Scientist: A phenylalanine sits beside a proline in a loop of our target, an LVIVD repeat-containing protein from Flavobacteriaceae.

The target sequence is MKKIKLLFFSLTLVGTLSLQSCFYNYYDDDDVPSQPHYSQYQAVIMSRAQLESSIKMTAPKNMIKAGKIYVKDTYIFITDENKGFHIYDNSNPNAPQLTGFLEVPGATDMAIKNNTIYINQAVDLVAVSINNSQVTVHKRIKNTFPQKISPDGWVHYAGENEIIVDWKS

The starting minibinder is MSFKEFAKKIAKELKEAFGDEDAKAYYTETDDDEEVIRGVVIVFRDDDDGSYSALEYPLTKKRR

The two are predicted to dock like this:
């Protein structure tokens, strides 16, 4: 059972993560972890340029890791974790039609306001719209979010031009 | 940086970038027997029908 609590910031991430390598694995020769972190999960990295040119519409794809479902008007979006969003035409709710896939490497969630889709693409917050199967990126707020932490809680030190978009086992 | 400061930063950036004064950012915590998940949620309000939409970003996950 999950309980949702709202906590103000003094008890939160900043204090806890400053104990050790908050968003870094700090290494020297004597501090190599006994567990092979990289053997459980490996960071998938894009350069800043790759990330910013990565958003596109494609033909339908197979779903790999389904997530949240979003309904807007006659459209359904289904998250595929760190890959993007499957798009269904739901004008007939008894027979939704898979029409495409919005590729957004590193995305895990979206919010829709009016005709604008807001997406957490890795470290960025992006605003897009879709018209006639064409995606337009209206705005990108860079470095809104910290780098993704691995599913088992490890932090990878990433250089300025190394953006973690996924973690693979 | 505290989560309150981080949420204010996000709200300021949304206003400056998109002119969206109704969007808000909140700290969240999901706490159950197995894990504590801390994160941020950004809440948008649709101008046409007044509905809300939320975007979550998990920041940390700690197992119990």

How do they meet?

Colleague: The binder's first helix and its second and third strands cover that loop, around Phe145 and Pro146, and the target strands bearing Tyr118, Leu125 and Ile141. All structures and binding outcomes here are computed, not measured. Each mutant is built on and compared with the best design so far, the reference.

Scientist: What comes of changing binder Glu29 to Phe and Asp47 to Tyr?

Colleague: Computed binding goes down, and no reliable pose emerges. Glu29 has no stable target contact, whereas Asp47 hydrogen-bonds from a loop to target Asn114. Losing that polar pairing may matter, but the two replacements are not separated.

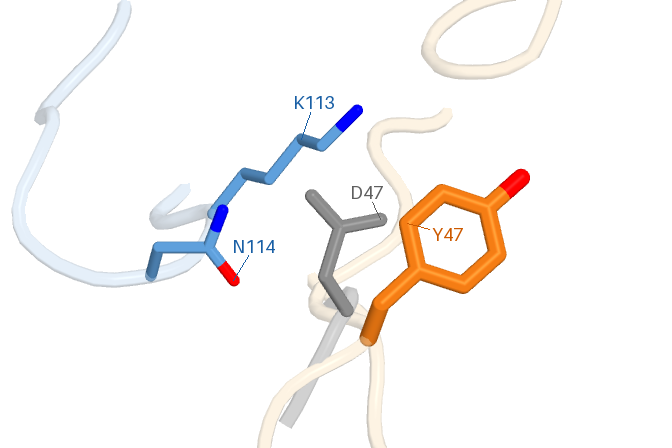
Binder Asp47 to Tyr is overlaid on the earlier pose near target Lys113 and Asn114, with the old side chain gray, the new orange and target residues blue. Only one of the repeated predictions is pictured each time, with dashes for its possible hydrogen bonds; the description keeps to bonds found in a majority of the models.

Scientist: And Glu13 to Gln with Phe18 to Leu, in the binder's helix?

Colleague: The pair is predicted to be beneficial and enters the reference. Glu13 rests against target Ile141, while Gln only grazes it and Thr144. Leu18 keeps the ring's contacts with target Tyr118 and Ile141 but drops Ala127 and Lys139 as the binder shifts. These thinner contacts don't explain the gain.

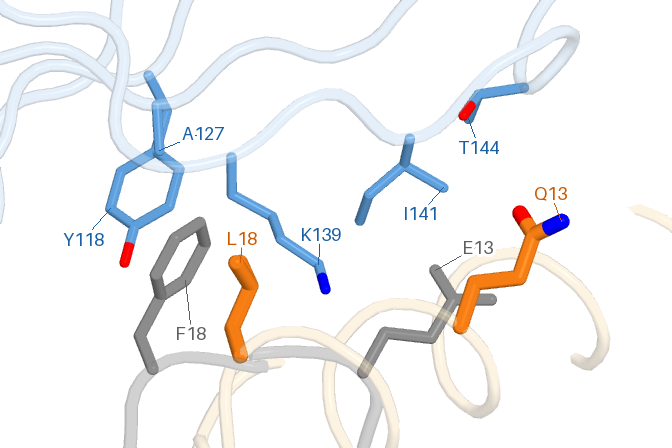
Binder Phe18 to Leu and Glu13 to Gln appear with target Tyr118, Ala127, Lys139, Ile141 and Thr144.

Scientist: What about Ser53 to Val, on the binder's third strand?

Colleague: This mutant is predicted to bind more tightly and becomes the reference. Ser touches target Ala111 and hydrogen-bonds to the Ile112 backbone. Val instead lies against target Lys113 and Tyr118, and in the shifted pose binder Asp46 hydrogen-bonds to that tyrosine. A compact nonpolar group probably suits the ring and the lysine's hydrocarbon stem.

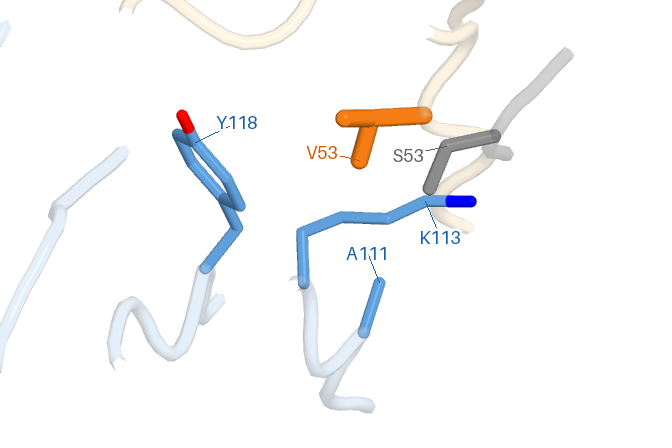
Binder Ser53 to Val is shown in the new pose with target Ala111, Lys113 and Tyr118.

Scientist: How does Val40 to Leu fare, on the binder's second strand?

Colleague: Computed binding goes up, so Leu stays. Val has no lasting target contact, but Leu meets target Pro146 as the pose adjusts. Its extra length plausibly bridges a gap to the nonpolar proline ring.

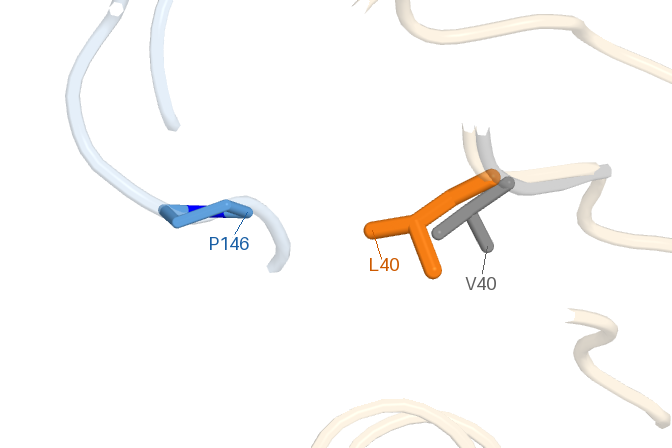
Binder Val40 to Leu appears beside target Pro146.

Scientist: Suppose the binder's helix takes Phe6 to Ala and Ala17 to Leu?

Colleague: That is far inferior by the score, with no dependable pose. In the reference, Phe6 covers target Pro146 and Ala17 meets target Ile141. Lost packing at the former or crowding at the latter could be responsible.

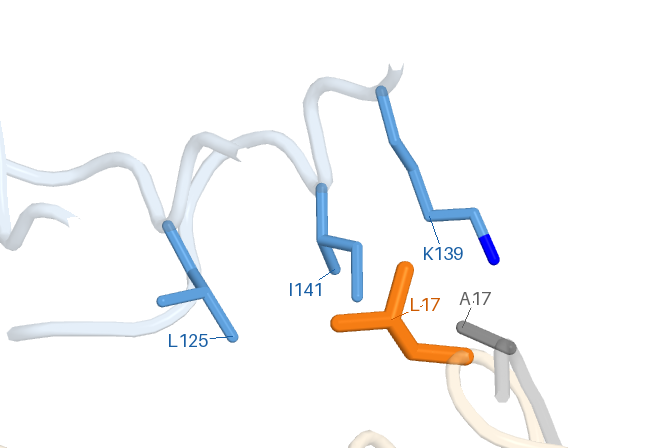
Binder Ala17 to Leu is overlaid on the earlier pose near target Leu125, Lys139 and Ile141.

Scientist: What of binder Val53 to Ser together with Pro58 to Leu?

Colleague: The mutant is predicted to bind more weakly. Ser returns to target Ala111 and Ile112, leaving Lys113 and Tyr118, while Leu58 loses the proline's contact with target Thr108. This fits the earlier preference for Val, though either replacement may contribute.

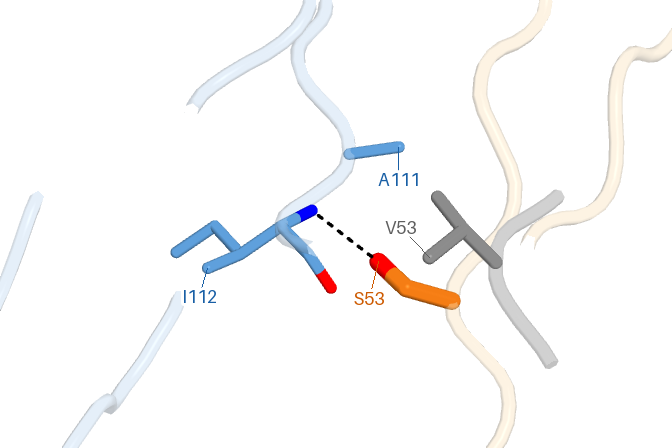
Binder Val53 to Ser is shown in the new pose with target Ala111 and Ile112.

Scientist: And Phe44 to Met, on the binder's second strand?

Colleague: Computed binding drops sharply. Phe spans target Tyr118 and Leu125, whereas Met lies against Tyr118 and Lys113. The binder moves, its Leu40 and Ile42 losing target Pro146 and Leu125 respectively. A broad, rigid ring may seat this strand better than a flexible chain.

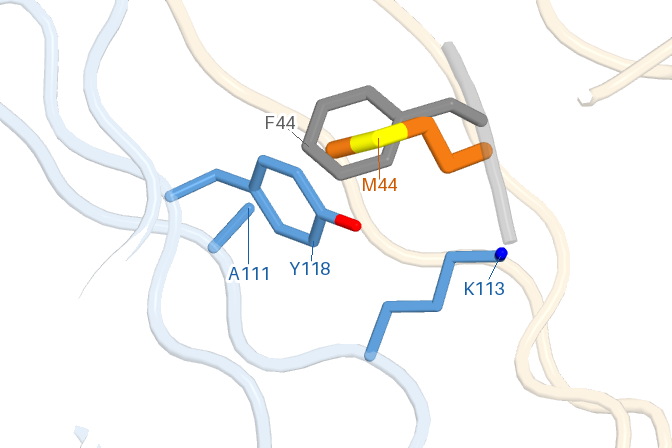
Binder Phe44 to Met is shown in the new pose with target Ala111, Lys113 and Tyr118.

Scientist: What does binder Ala17 to Gly do?

Colleague: It is predicted to be strongly deleterious, and the placement becomes uncertain. Gly removes the methyl group that touches target Ile141 and also tends to loosen helices, so either effect could be at work.

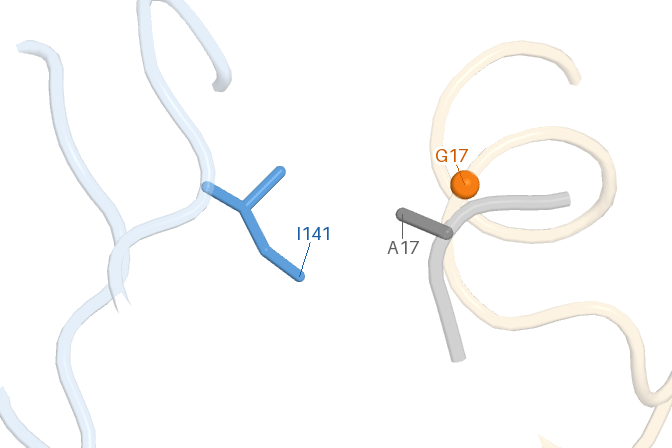
Binder Ala17 to Gly is overlaid on the earlier pose beside target Ile141.

Scientist: How about Asp49 to Trp, in the binder's loop?

Colleague: By the score it is far inferior, and no pose is trustworthy. Asp49 hydrogen-bonds to target Asn114, and a bulky indole probably cannot reproduce that small polar contact.

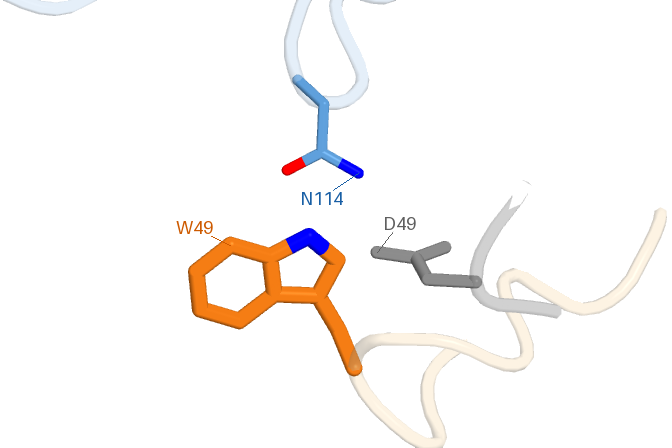
Binder Asp49 to Trp is overlaid on the earlier pose beside target Asn114.

Scientist: And Phe3 to Leu, early in the binder's helix?

Colleague: Predicted binding is much weaker. Phe only brushes target Ile149, while Leu settles against target Tyr26, and binder Asp47 loses its backbone hydrogen bond to target Tyr118. The local contacts hardly explain so large a loss.

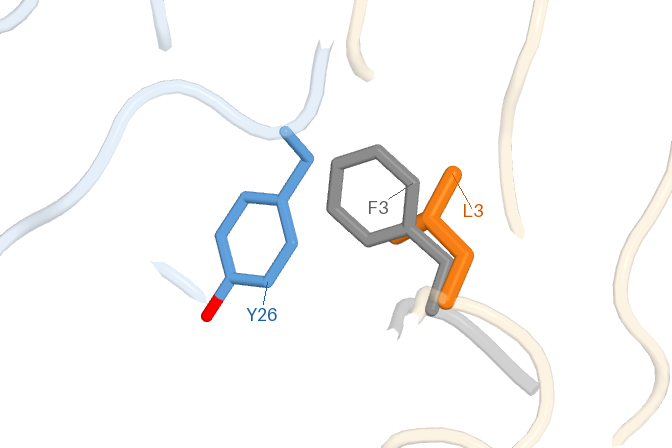
Binder Phe3 to Leu is shown in the new pose with target Tyr26.

Scientist: What happens with binder Leu14 to Val?

Colleague: Computed binding goes down. Leu lightly touches target Leu125, Ile141 and Thr144, while Val sits against Thr144 alone. The shorter, branched side chain may reseat the helix, since binder Phe6 and Leu40 both leave target Pro146, and binder Ala17 leaves target Ile141.

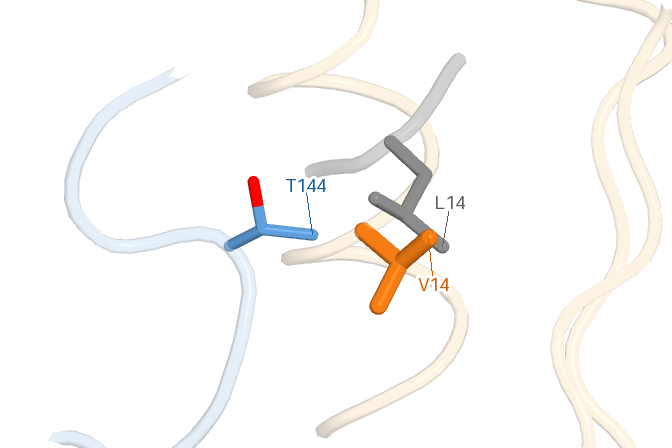
Binder Leu14 to Val is shown in the new pose with target Thr144.

Scientist: And binder Phe44 to Asp?

Colleague: This is predicted to be highly deleterious, leaving no credible pose. It trades the ring lying on target Tyr118 and Leu125 for a short, charged group that is probably costly to bury there.

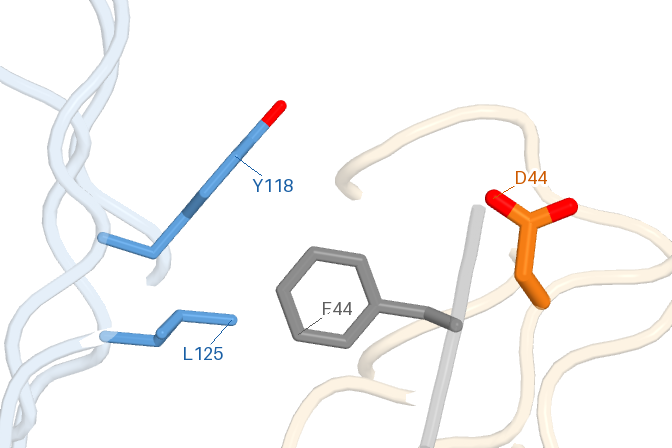
Binder Phe44 to Asp is overlaid on the earlier pose near target Tyr118 and Leu125.

Scientist: Where does binder Val53 to Met land?

Colleague: Far below the reference by the score, with its placement unresolved. Val fits against target Lys113 and Tyr118, and Met is also nonpolar, so hydrophobicity alone seems insufficient. Valine's compact branching, which favors strands, may be what both Met and Ser lack.

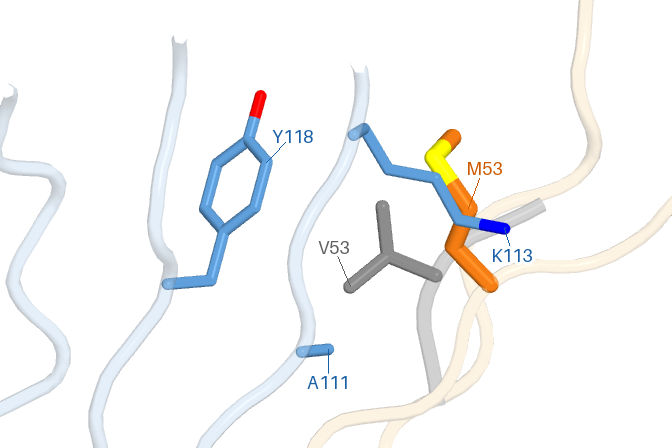
Binder Val53 to Met is overlaid on the earlier pose near target Ala111, Lys113 and Tyr118.

Scientist: What about Leu55 to Val plus Tyr57 to Ile, on that same binder strand?

Colleague: Computed binding falls steeply, and no clear pose remains. Leu55 covers target Asp109, Met110, Ala111 and Tyr118. Tyr57 meets target Asn120, Phe145 and Pro146, hydrogen-bonding to the proline's backbone. Smaller side chains probably leave these surfaces underfilled, though their separate costs are unknown.

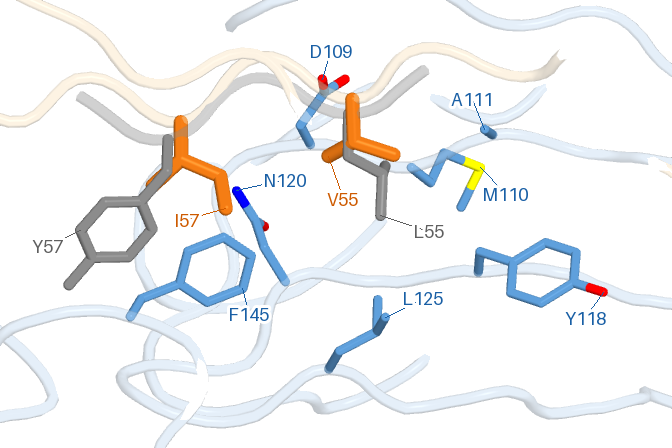
Binder Leu55 to Val and Tyr57 to Ile are overlaid on the earlier pose near target residues including Asp109, Tyr118, Asn120 and Phe145.

Scientist: And Ile42 to Gln, on the binder's second strand?

Colleague: The mutant is predicted to bind far more weakly and cannot be placed reliably. Ile nestles against target Leu125 and Phe145, where a polar amide would probably shed water without finding hydrogen-bond partners.

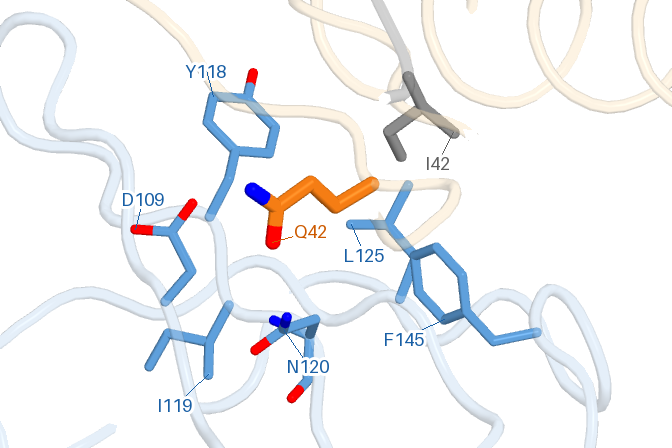
Binder Ile42 to Gln is overlaid on the earlier pose near target residues including Tyr118, Leu125 and Phe145.

Scientist: How does binder Phe3 to Met compare?

Colleague: It is far inferior by the score. The light touch on target Ile149 disappears, and binder Leu40 slips off target Pro146. Since Leu also fares badly here, the ring may help position the helix, although the contacts don't establish that.

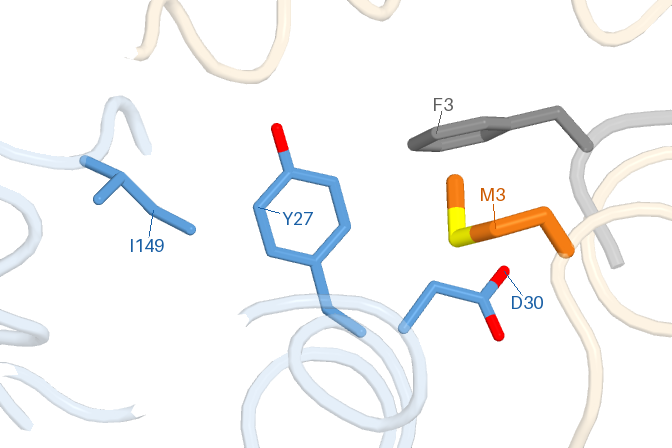
Binder Phe3 to Met appears with target Tyr27, Asp30 and Ile149.

Scientist: What follows from binder Lys9 to Arg with Ala54 to Thr?

Colleague: Computed binding goes up, and both join the reference. On the helix, Arg skims target Asn143 and Thr144, where Lys has no steady partner. Thr54, like Ala, only grazes target Asp109 and Ala111. The pose shifts, and Thr may favor the strand, but neither replacement can be credited alone.

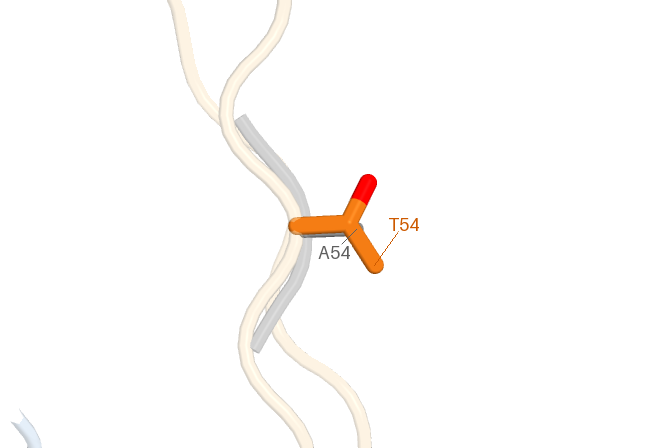
Binder Ala54 to Thr is shown in the new pose, with no target residue close enough to draw.

Scientist: And binder Phe6 to Leu?

Colleague: That is superior by the score and is carried forward. Phe touches target Tyr24 and Pro146, while Leu keeps only Pro146 in an adjusted pose. A medium-sized nonpolar side chain may fit that loop more comfortably.

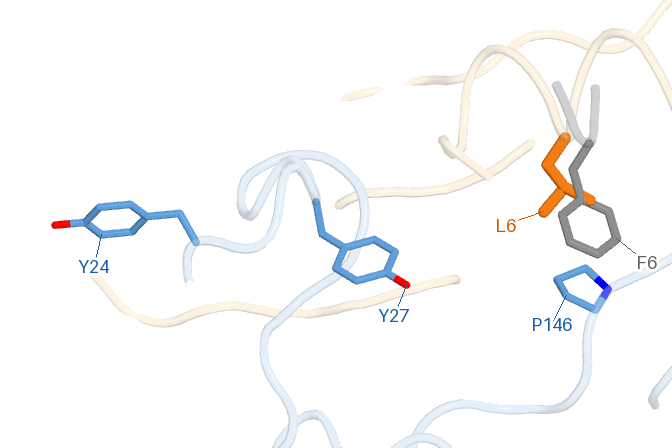
Binder Phe6 to Leu appears with target Tyr24, Tyr27 and Pro146.

Scientist: What about binder Ala17 to Gln?

Colleague: It is predicted to be roughly neutral, so the reference keeps Ala. Both residues rest on target Ile141, and binder Leu55 gains target Ile119 without evident benefit. The position apparently has room for at least one longer, helix-friendly side chain.

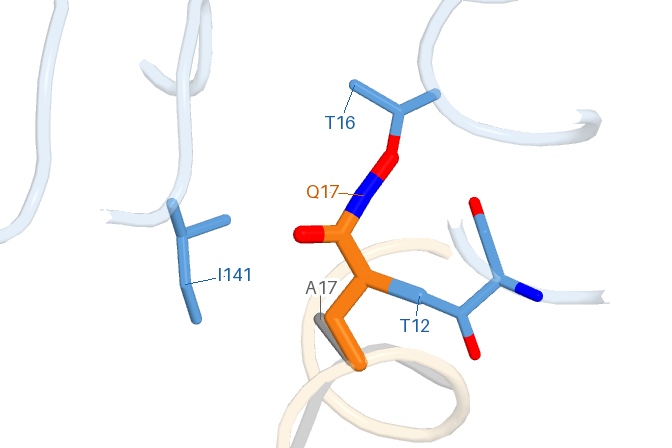
Binder Ala17 to Gln is shown in the new pose with target Thr12, Thr16 and Ile141.

Scientist: Which design is best overall?

Colleague: The one carrying Phe6 to Leu, Lys9 to Arg, Glu13 to Gln, Phe18 to Leu, Val40 to Leu, Ser53 to Val and Ala54 to Thr. It is far superior to the start by the score, with a confidently predicted interface.

Its sequence is MSFKELAKRIAKQLKEALGDEDAKAYYTETDDDEEVIRGLVIVFRDDDDGSYVTLEYPLTKKRR

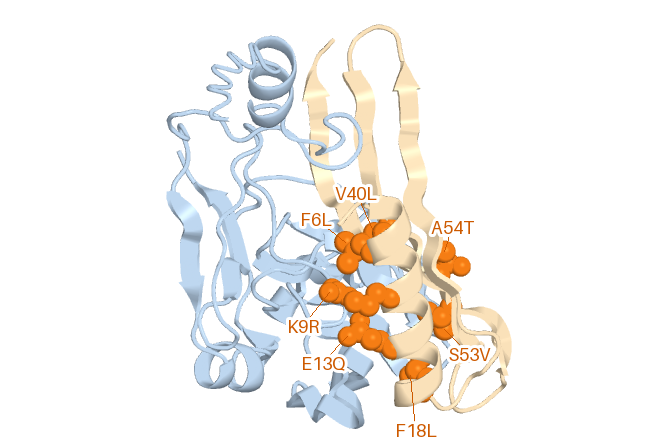
The final complex shows the target in pale blue and the binder in pale orange, with side chains that differ from the start as orange spheres.

Scientist: So what does this target want from a binder?

Colleague: The predictions favor a closely fitted nonpolar face. Binder Leu6 and Leu40 meet target Pro146, binder Ile42 covers target Leu125 and Phe145, and the binder's aromatic Phe44 spans target Tyr118 and Leu125. On the binder's third strand they favor compact Val53, with Leu55 and Tyr57 kept as a pair. At the polar edge, binder Asp46 and Asp49 hydrogen-bond to target Tyr118 and Asn114, and binder Asp47 forms a salt bridge with target Lys139.

In the binder, the predictions argue against polar replacements at 42 or 44, a bulky ring at 49, Gly at 17 and Val at 14. They also disfavor giving up the ring at 3 or putting Met at 44 or 53, which suggests that a side chain here needs a suitable shape as well as nonpolar character.